Side-chain replacements in a nanobody against a crustacean F5/8 type C domain-containing protein

The surface this nanobody covers is a largely hydrophobic patch of strands and loops, with exposed backbone groups at its centre and charged side chains at its rim. It belongs to an F5/8 type C domain-containing protein from Eumalacostraca, and the sequence shown may be one domain of that protein.

Target sequence: MLSISMMTSLIPSSECRVSSVLQRNVKEVGKQFMFDNNPSTCWNSDQGSPQWVAFKWTEKVIPISILATFQREFLLLQGGFCGGRDTAIQVWNDDTEKWAELCPWYLEDSGSEQQLLLPAGVLTSRLRLFFPSSTDFFGRIIMYKLEVSGSKS

Starting nanobody: EVQLVESGGGVVQPGGSLRLSCAASGFTFSKYNHYWYRQAAGIERELIASILVTDFKTYVDSVKGRFTISRDNSENTMYLQMNSLRAEDTGLYYCAAEPADSKRDPGDLPIYWGQGTLVTVSS

Here is the predicted structure of the unmutated complex.
């Protein structure tokens, strides 16, 4: 039976971790602010590269799409706080016990919401957005919204 | 015309093995992602294994370590090696495929389907 209503947010059932938080200020710019549906709050990484956001589920899921909104810093005329064009989506390879690249995400340095459609039919319990670089010279990533949608297995 | 034809189903005792095949025609096999689904009576069709054009393979937890997906691009055929079969593995097994660069809507099932092959694990 074909079902088009199986797609749902995978965020509520996930455990989320981030690479860093600016000055460890989790109260102001922690990971939770990517998921509160508030356009004025954000996760703000610390300086340095790489940065990442990782999700873990107790049962395997099928991720289908990712939506994200990054900050663009226009006052500096140098770019924002977006992942570089070398950004990748990774999944855990159970056999090698390593992160494996699932697909690239060729991000635009924009404050607009951006979407990536993932390869279909990927069963995984661990997914990571991996930012080897940032449009910020110091390597920071600022994300106002992050949604991972898909289906439960 | 795209065609996917499963074969290799049958009756097997618990602990036994079967190898399913999915013969494909009508498309460039190596440019497609390939999948196995199964459907037990009264249950929704379940994705159990996938193999991407990059040869990256994924499995649902209930079959991991027992089932192996593979393909032979020269024969335009995908396989599912099923070992250590259990009664709960009984069902109709479907192969499916879609182009790796598909622009279909998120959440849709794969574009092309076979008709299914029956696997019965009887104690």
């Amino acid at each position: 039976m074909l079902s088009i209503s199986m797609m749902t947010s995978l965020i509520p059932s996930s455990e989320c971790r981030v690479s860093s938080v600016l000055q460890r200020n989790v109260k102001e710019v922690g990971k939770q602010f990517m998921f509160d549906n508030n356009p004025s709050t954000c996760w703000n990484s610390d300086q340095g590269s790489p940065q990442w956001v990782a999700f873990k589920w107790t049962e395997k899921v099928i991720p289908i799409s990712i939506l994200a909104t990054f900050q663009r810093e226009f006052l500096l005329l140098q770019g924002g706080f977006c992942g570089g064009r070398d950004t990748a989506i990774q999944v855990w390879n159970d056999d090698t016990e390593k992160w494996a690249e699932l697909c690239p995400w060729y991000l635009e340095d924009s404050g607009s919401e951006q979407q990536l459609l993932l390869p279909a039919g990927v069963l995984t319990s661990r997914l990571r957005l991996f930012f080897p670089s940032s449009t910020d010279f110091f390597g920071r990533i600022i994300m106002y919204k992050l949604e991972v949608s898909g289906s439960k297995s | 015309e795209v065609q996917l034809v499963e074969s290799g189903g049958g009756v097997v005792q618990p602990g036994g093995s079967l190898r399913l095949s999915c013969a494909a025609s009508g498309f460039t096999f190596s440019k497609y992602n390939h999948y196995w689904y199964r459907q037990a009576a009264g249950i929704e069709r379940e994705l159990i294994a996938s193999i991407l054009v990059t040869d990256f393979k994924t499995y649902v937890d209930s079959v991991k370590g027992r089932f192996t997906i593979s393909r032979d691009n020269s024969e335009n055929t995908m396989y599912l090696q099923m070992n250590s079969l259990r009664a709960e593995d009984t069902g109709l097994y479907y192969c499916a495929a879609e182009p790796a660069d598909s622009k279909r809507d998120p959440g849709d099932l794969p574009i092309y389907w076979g008709q299914g092959t029956l696997v019965t694990v009887s104690s």

Residues are numbered sequentially along each chain, not by an antibody scheme. Nothing here is measured: the structures are predicted, and each effect on binding is judged from a model's assessment of the interface.

In the starting complex, the binder's CDR1, CDR2 and nearby framework gather around the target loop formed by A120, G121, V122 and L123. CDR2 also reaches target strand residues V91, N93 and A100, while CDR3 lies toward target L117 and the target's N-terminal segment. The starting design is the first lead.

1. Y59A, in CDR2, is predicted to bind worse than the starting design, which remains the current lead. Binder Y59 hydrogen-bonds to target K60 through its backbone, and the alanine variant cannot be placed on the target with confidence. Alanine has the same backbone groups, so that bond does not explain the loss. The aromatic ring may help hold this stretch of the binder in shape.

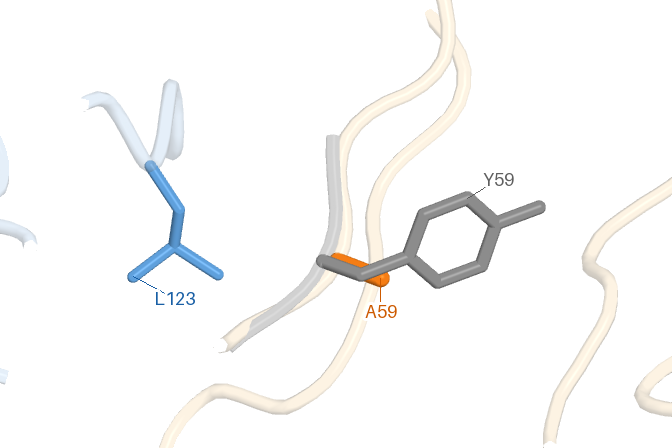
Y59A is laid onto the earlier pose near target L123, with the old side chain in gray, the new one in orange and the target in blue. Dashes in these pictures mark polar contacts in a single prediction; the discussion ignores those that don't recur across predictions.

2. With E98R, in CDR3, the nanobody is predicted to bind far better. Both glutamate and arginine only graze target A120, so direct contacts do not account for so large a gain. The replacement reverses a charge and lengthens the side chain, which might improve the local electrostatics or the way CDR3 sits. This variant becomes the current lead, and R98 is carried forward.

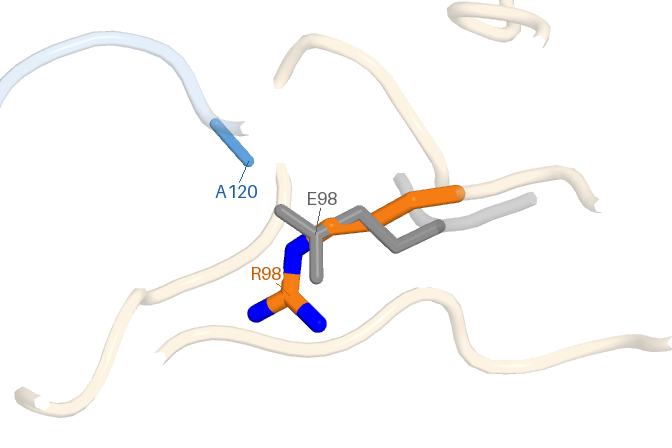
Binder replacement E98R is shown beside target A120.

3. The CDR2 replacement L52F is predicted to bind worse than the current lead and is dropped. Leucine and phenylalanine both rest against target V122, but in the variant, binder T58 loses its own contact with that valine. The larger, rigid ring plausibly disturbs the fit of its neighbours around the target loop.

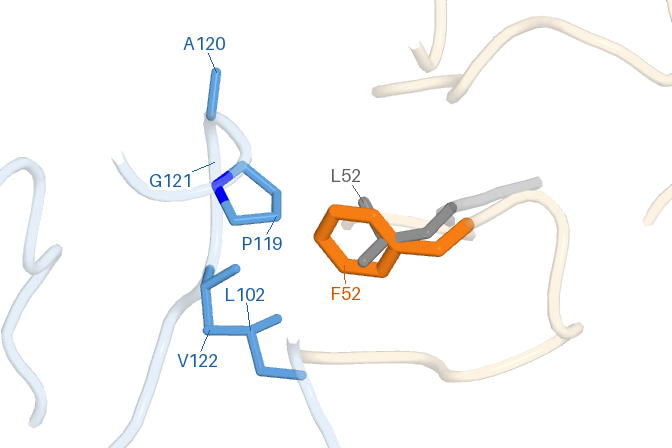
L52F is shown with target L102 and P119 through V122.

4. T58Y, also in CDR2, gives a variant predicted to bind far worse. Binder T58 lies against target V122 and L123 and hydrogen-bonds to the L123 backbone, whereas the tyrosine variant has no reliable pose. Tyrosine keeps a hydroxyl but carries it at the far end of a bulky ring, probably too far out to make the same bond. The current lead is unchanged.

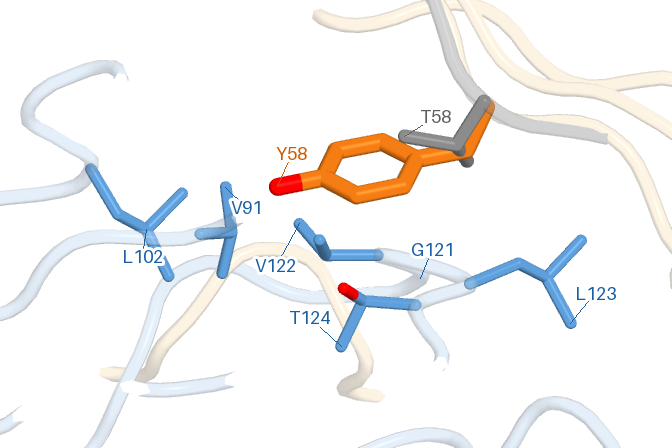
T58Y is laid onto the earlier pose among target V91, L102 and G121 through T124.

5. Shortening a CDR2 side chain with L52V yields a design predicted to bind far worse. Leucine reaches target V122, but with valine the complex is no longer modelled with confidence. Taken with round 3, this suggests that hydrophobicity alone is insufficient: valine seems too short and phenylalanine too bulky. Leucine stays.

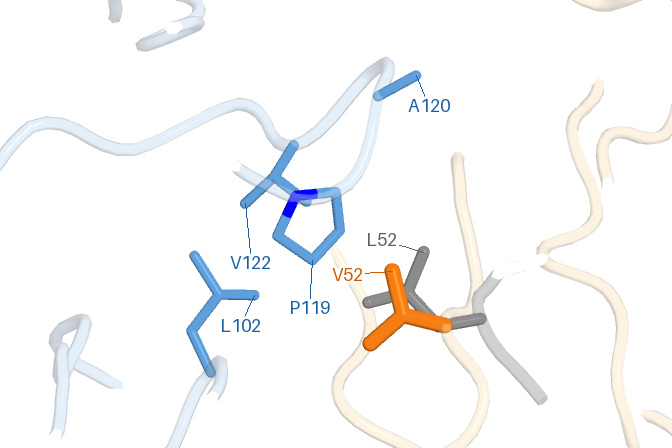
L52V appears with target L102, P119, A120 and V122.

6. P106Y, in CDR3, is predicted to bind about as well as the current lead. The proline only brushes target I4 and I64. Tyrosine instead meets target M1, and binder D108 gains a contact with target I64. These new contacts bring no net benefit, perhaps because they lie at the edge of the site, and the replacement is not kept.

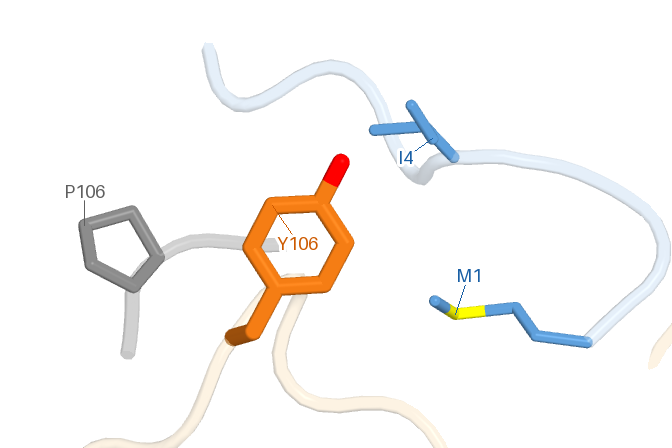
P106Y is shown near target M1 and I4, with the old binder laid onto the new pose.

7. The T58V variant is predicted to bind far worse and is set aside. Threonine's packing against target V122 and L123, and its bond to the L123 backbone, give way to an uncertain placement of the binder. Valine is nearly the same shape as threonine, with a methyl in place of the hydroxyl. The comparison therefore points to the hydrogen bond as the important feature of this CDR2 position.

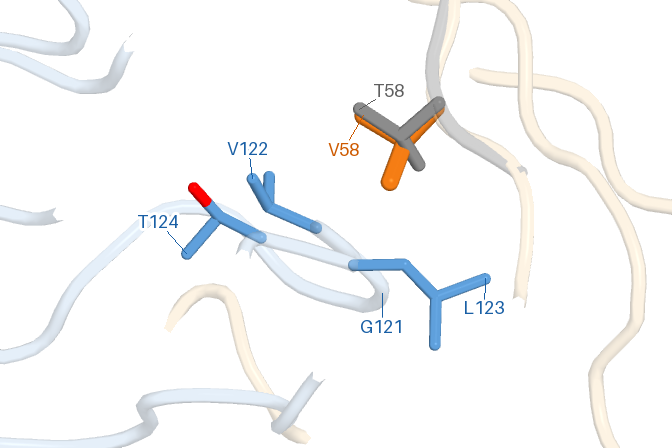
T58V is laid onto the earlier pose beside target G121 through T124.

8. L109Y, in CDR3, leaves predicted binding essentially unchanged. Although binder L109 touches target L2 in the starting model, it has no consistent partner in the current lead, and tyrosine finds none either. A side chain that does not engage the target has little opportunity to alter the interface. Leucine is retained.

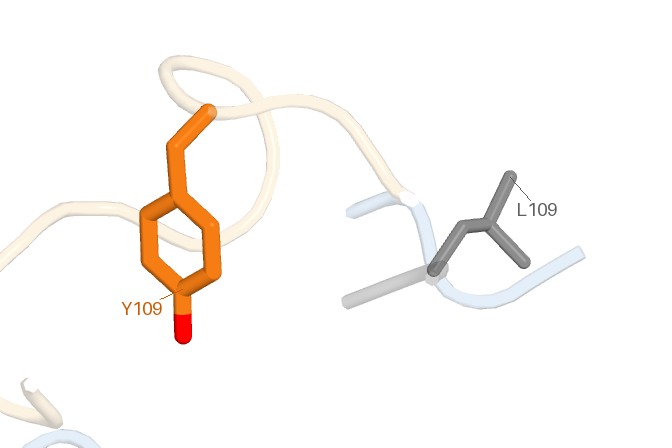
L109Y is shown with the old binder laid onto the new pose and no target residue close enough to draw.

9. After Y35T, in CDR1, the nanobody is predicted to bind far worse. Binder Y35 lies against target A120 and G121 and hydrogen-bonds to the A120 backbone, while the threonine variant yields no dependable complex. Alanine and glycine leave the main chain accessible to a flat ring. Threonine also has a hydroxyl, but is probably too short to deliver it or to cover the same surface, so tyrosine stays.

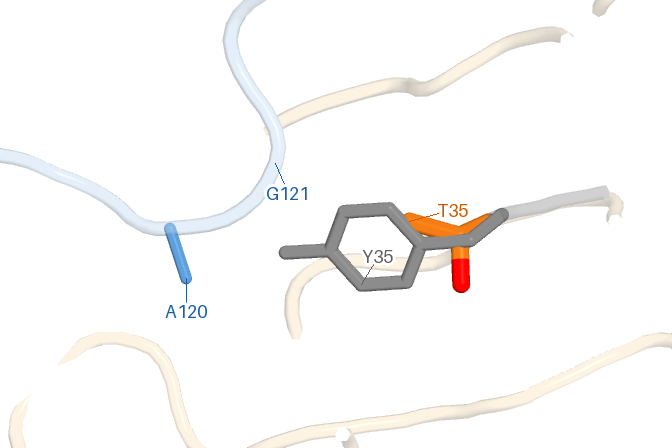
Y35T is shown with target A120 and G121.

10. F56T, in CDR2, is predicted to bind far worse than the current lead. The phenylalanine spans target strand residues V91, N93 and A100, and without it the model cannot settle on a binding arrangement. A small polar side chain presumably cannot replace this broad hydrophobic contact. The replacement is discarded.

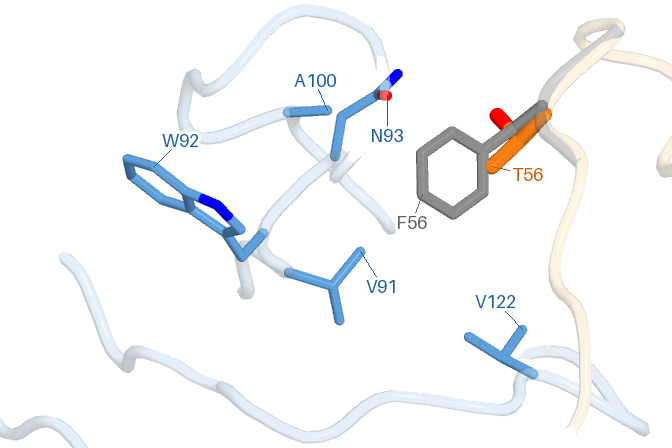
F56T is laid onto the earlier pose near target V91, W92, N93, A100 and V122.

11. Introducing T58F into CDR2 produces a design predicted to bind far worse, so the current lead stands. Threonine fits against target V122 and L123, but no trustworthy pose emerges with phenylalanine. This replacement combines the likely problems of rounds 4 and 7: it adds a ring close to the target loop and removes the hydroxyl that bonds to the L123 backbone.

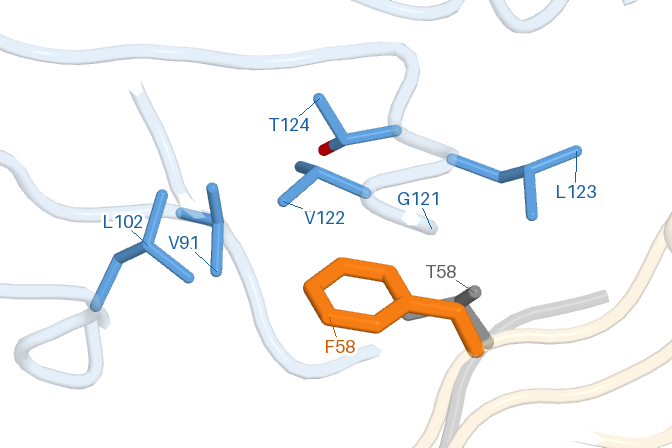
T58F appears among target V91, L102 and G121 through T124.

12. Predicted binding holds about level with Y59W, in CDR2. Tryptophan preserves the backbone hydrogen bond to target K60 and adds packing against target D95, while binder K64 loses its contact with target D94. The gain and loss may offset each other. Alongside round 1, this suggests that the position benefits from a large aromatic side chain and accepts either of these two. Tyrosine is kept.

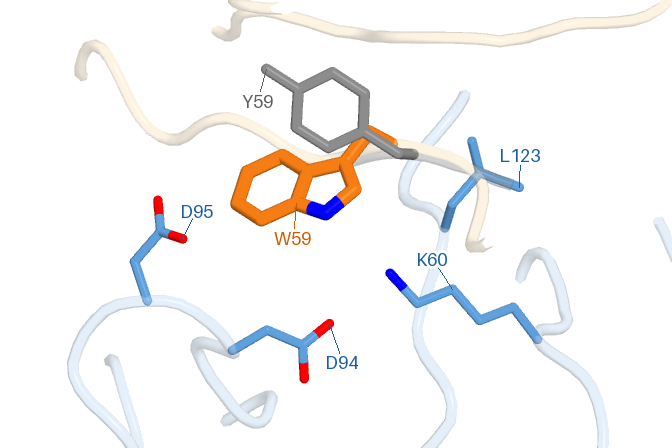
Y59W is shown with target K60, D94, D95 and L123.

13. The CDR3 variant P106L is predicted to bind about the same as the current lead. Leucine exchanges proline's glancing contacts with target I4 and I64 for packing against target L117. Pairing two leucines is chemically reasonable, but it offers no evident advantage here and is not carried forward.

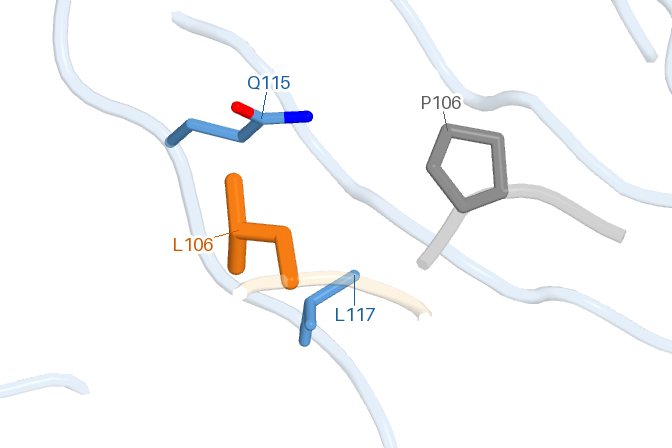
P106L is shown near target Q115 and L117, with the old binder laid onto the new pose.

14. Removing that side chain with P106G makes no appreciable difference to predicted binding. The light touches on target I4 and I64 disappear, and glycine makes no lasting contact of its own. Since tyrosine, leucine and glycine all perform much like proline, neither size nor backbone rigidity appears important here. Proline remains.

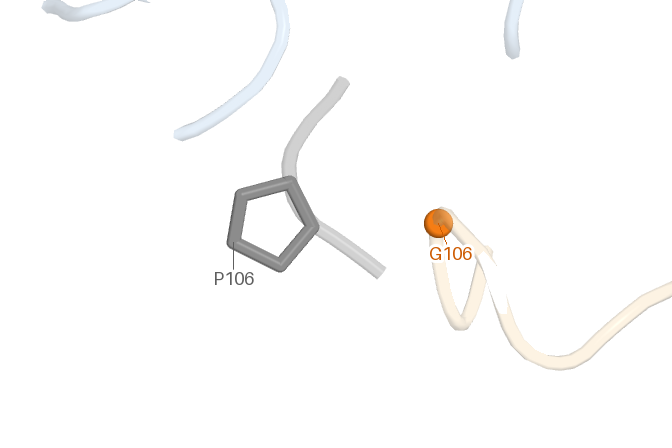
P106G is shown with the old binder laid onto the new pose and no target residue within drawing range.

15. R104G, in CDR3, is predicted to bind better. Arginine uses its side chain to hydrogen-bond to the backbone of target L118. Glycine bonds to the same residue backbone to backbone, and the neighbouring binder K103 gains packing against target L117. Glycine's small size and flexibility may let the loop approach more closely. E98R/R104G becomes the current lead.

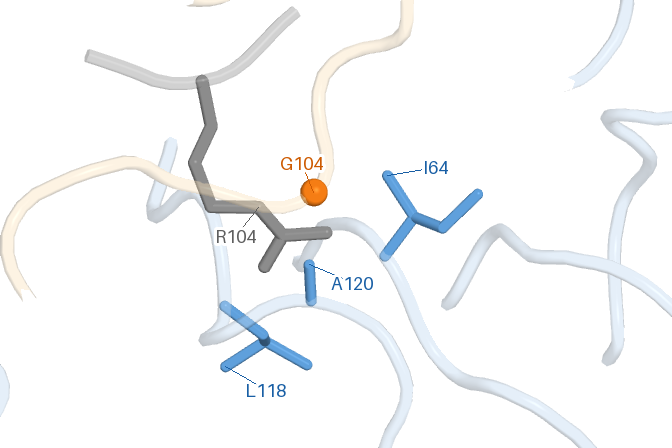
R104G is shown with target I64, L118 and A120, with the old binder laid onto the new pose.

16. With T58S, in CDR2, the design is predicted to bind better than the current lead, and the replacement is kept. Serine retains the backbone hydrogen bond and packing at target L123 but gives up the contact with target V122. Also lost are the salt bridge from binder D61 to target K60 and the two CDR3 contacts formed in round 15, so the contacts alone do not explain the gain. All the variants at position 58 fit a need for a hydroxyl on a short side chain, and shedding threonine's methyl may ease the fit.

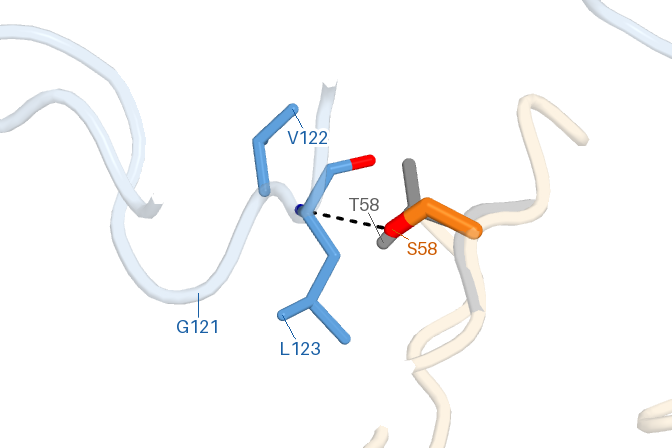
T58S is shown beside target G121, V122 and L123.

The best design overall is T58S/E98R/R104G. It is predicted to bind far better than the starting nanobody, and its interface is modelled with confidence.

Final nanobody: EVQLVESGGGVVQPGGSLRLSCAASGFTFSKYNHYWYRQAAGIERELIASILVTDFKSYVDSVKGRFTISRDNSENTMYLQMNSLRAEDTGLYYCAARPADSKGDPGDLPIYWGQGTLVTVSS

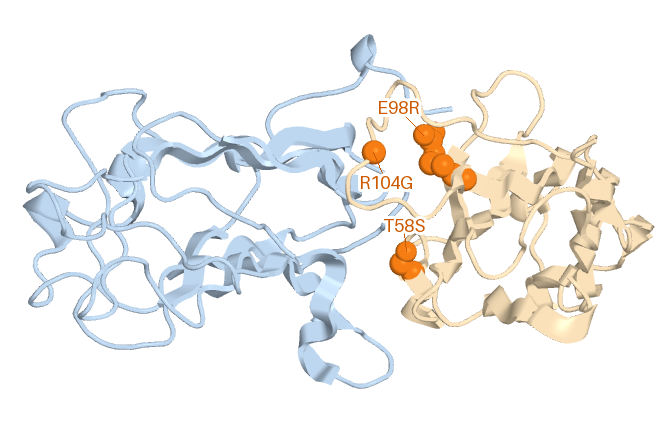
The whole final complex is shown with the target in pale blue, the binder in pale orange and the side chains that differ from the start as orange spheres.

Against this target, the predictions favor a binder that fits closely around the A120 to L123 loop and hydrogen-bonds to its backbone. Binder Y35, S50 and S58 supply hydroxyls to target A120, G121 and L123, respectively. Position 35 appears to need tyrosine's reach, and position 58 a short side chain with a hydroxyl, preferably serine. Around these bonds, the models favor leucine at binder position 52 against target V122, phenylalanine at 56 across the target strands, and a large aromatic residue at 59. Binder framework residues L47, V60, D61 and K64 complete the surface, although they, like S50, are untested.

In CDR3, the predictions favor arginine over glutamate at position 98, which rests against target A120 in the final model, and glycine over arginine at 104. Binder positions 106 and 109 tolerate the replacements tried without benefiting from them. The changes the models disfavor are shrinking binder residues 35, 52, 56 or 59, putting an aromatic ring at 52 or 58, and removing the hydroxyl at 58.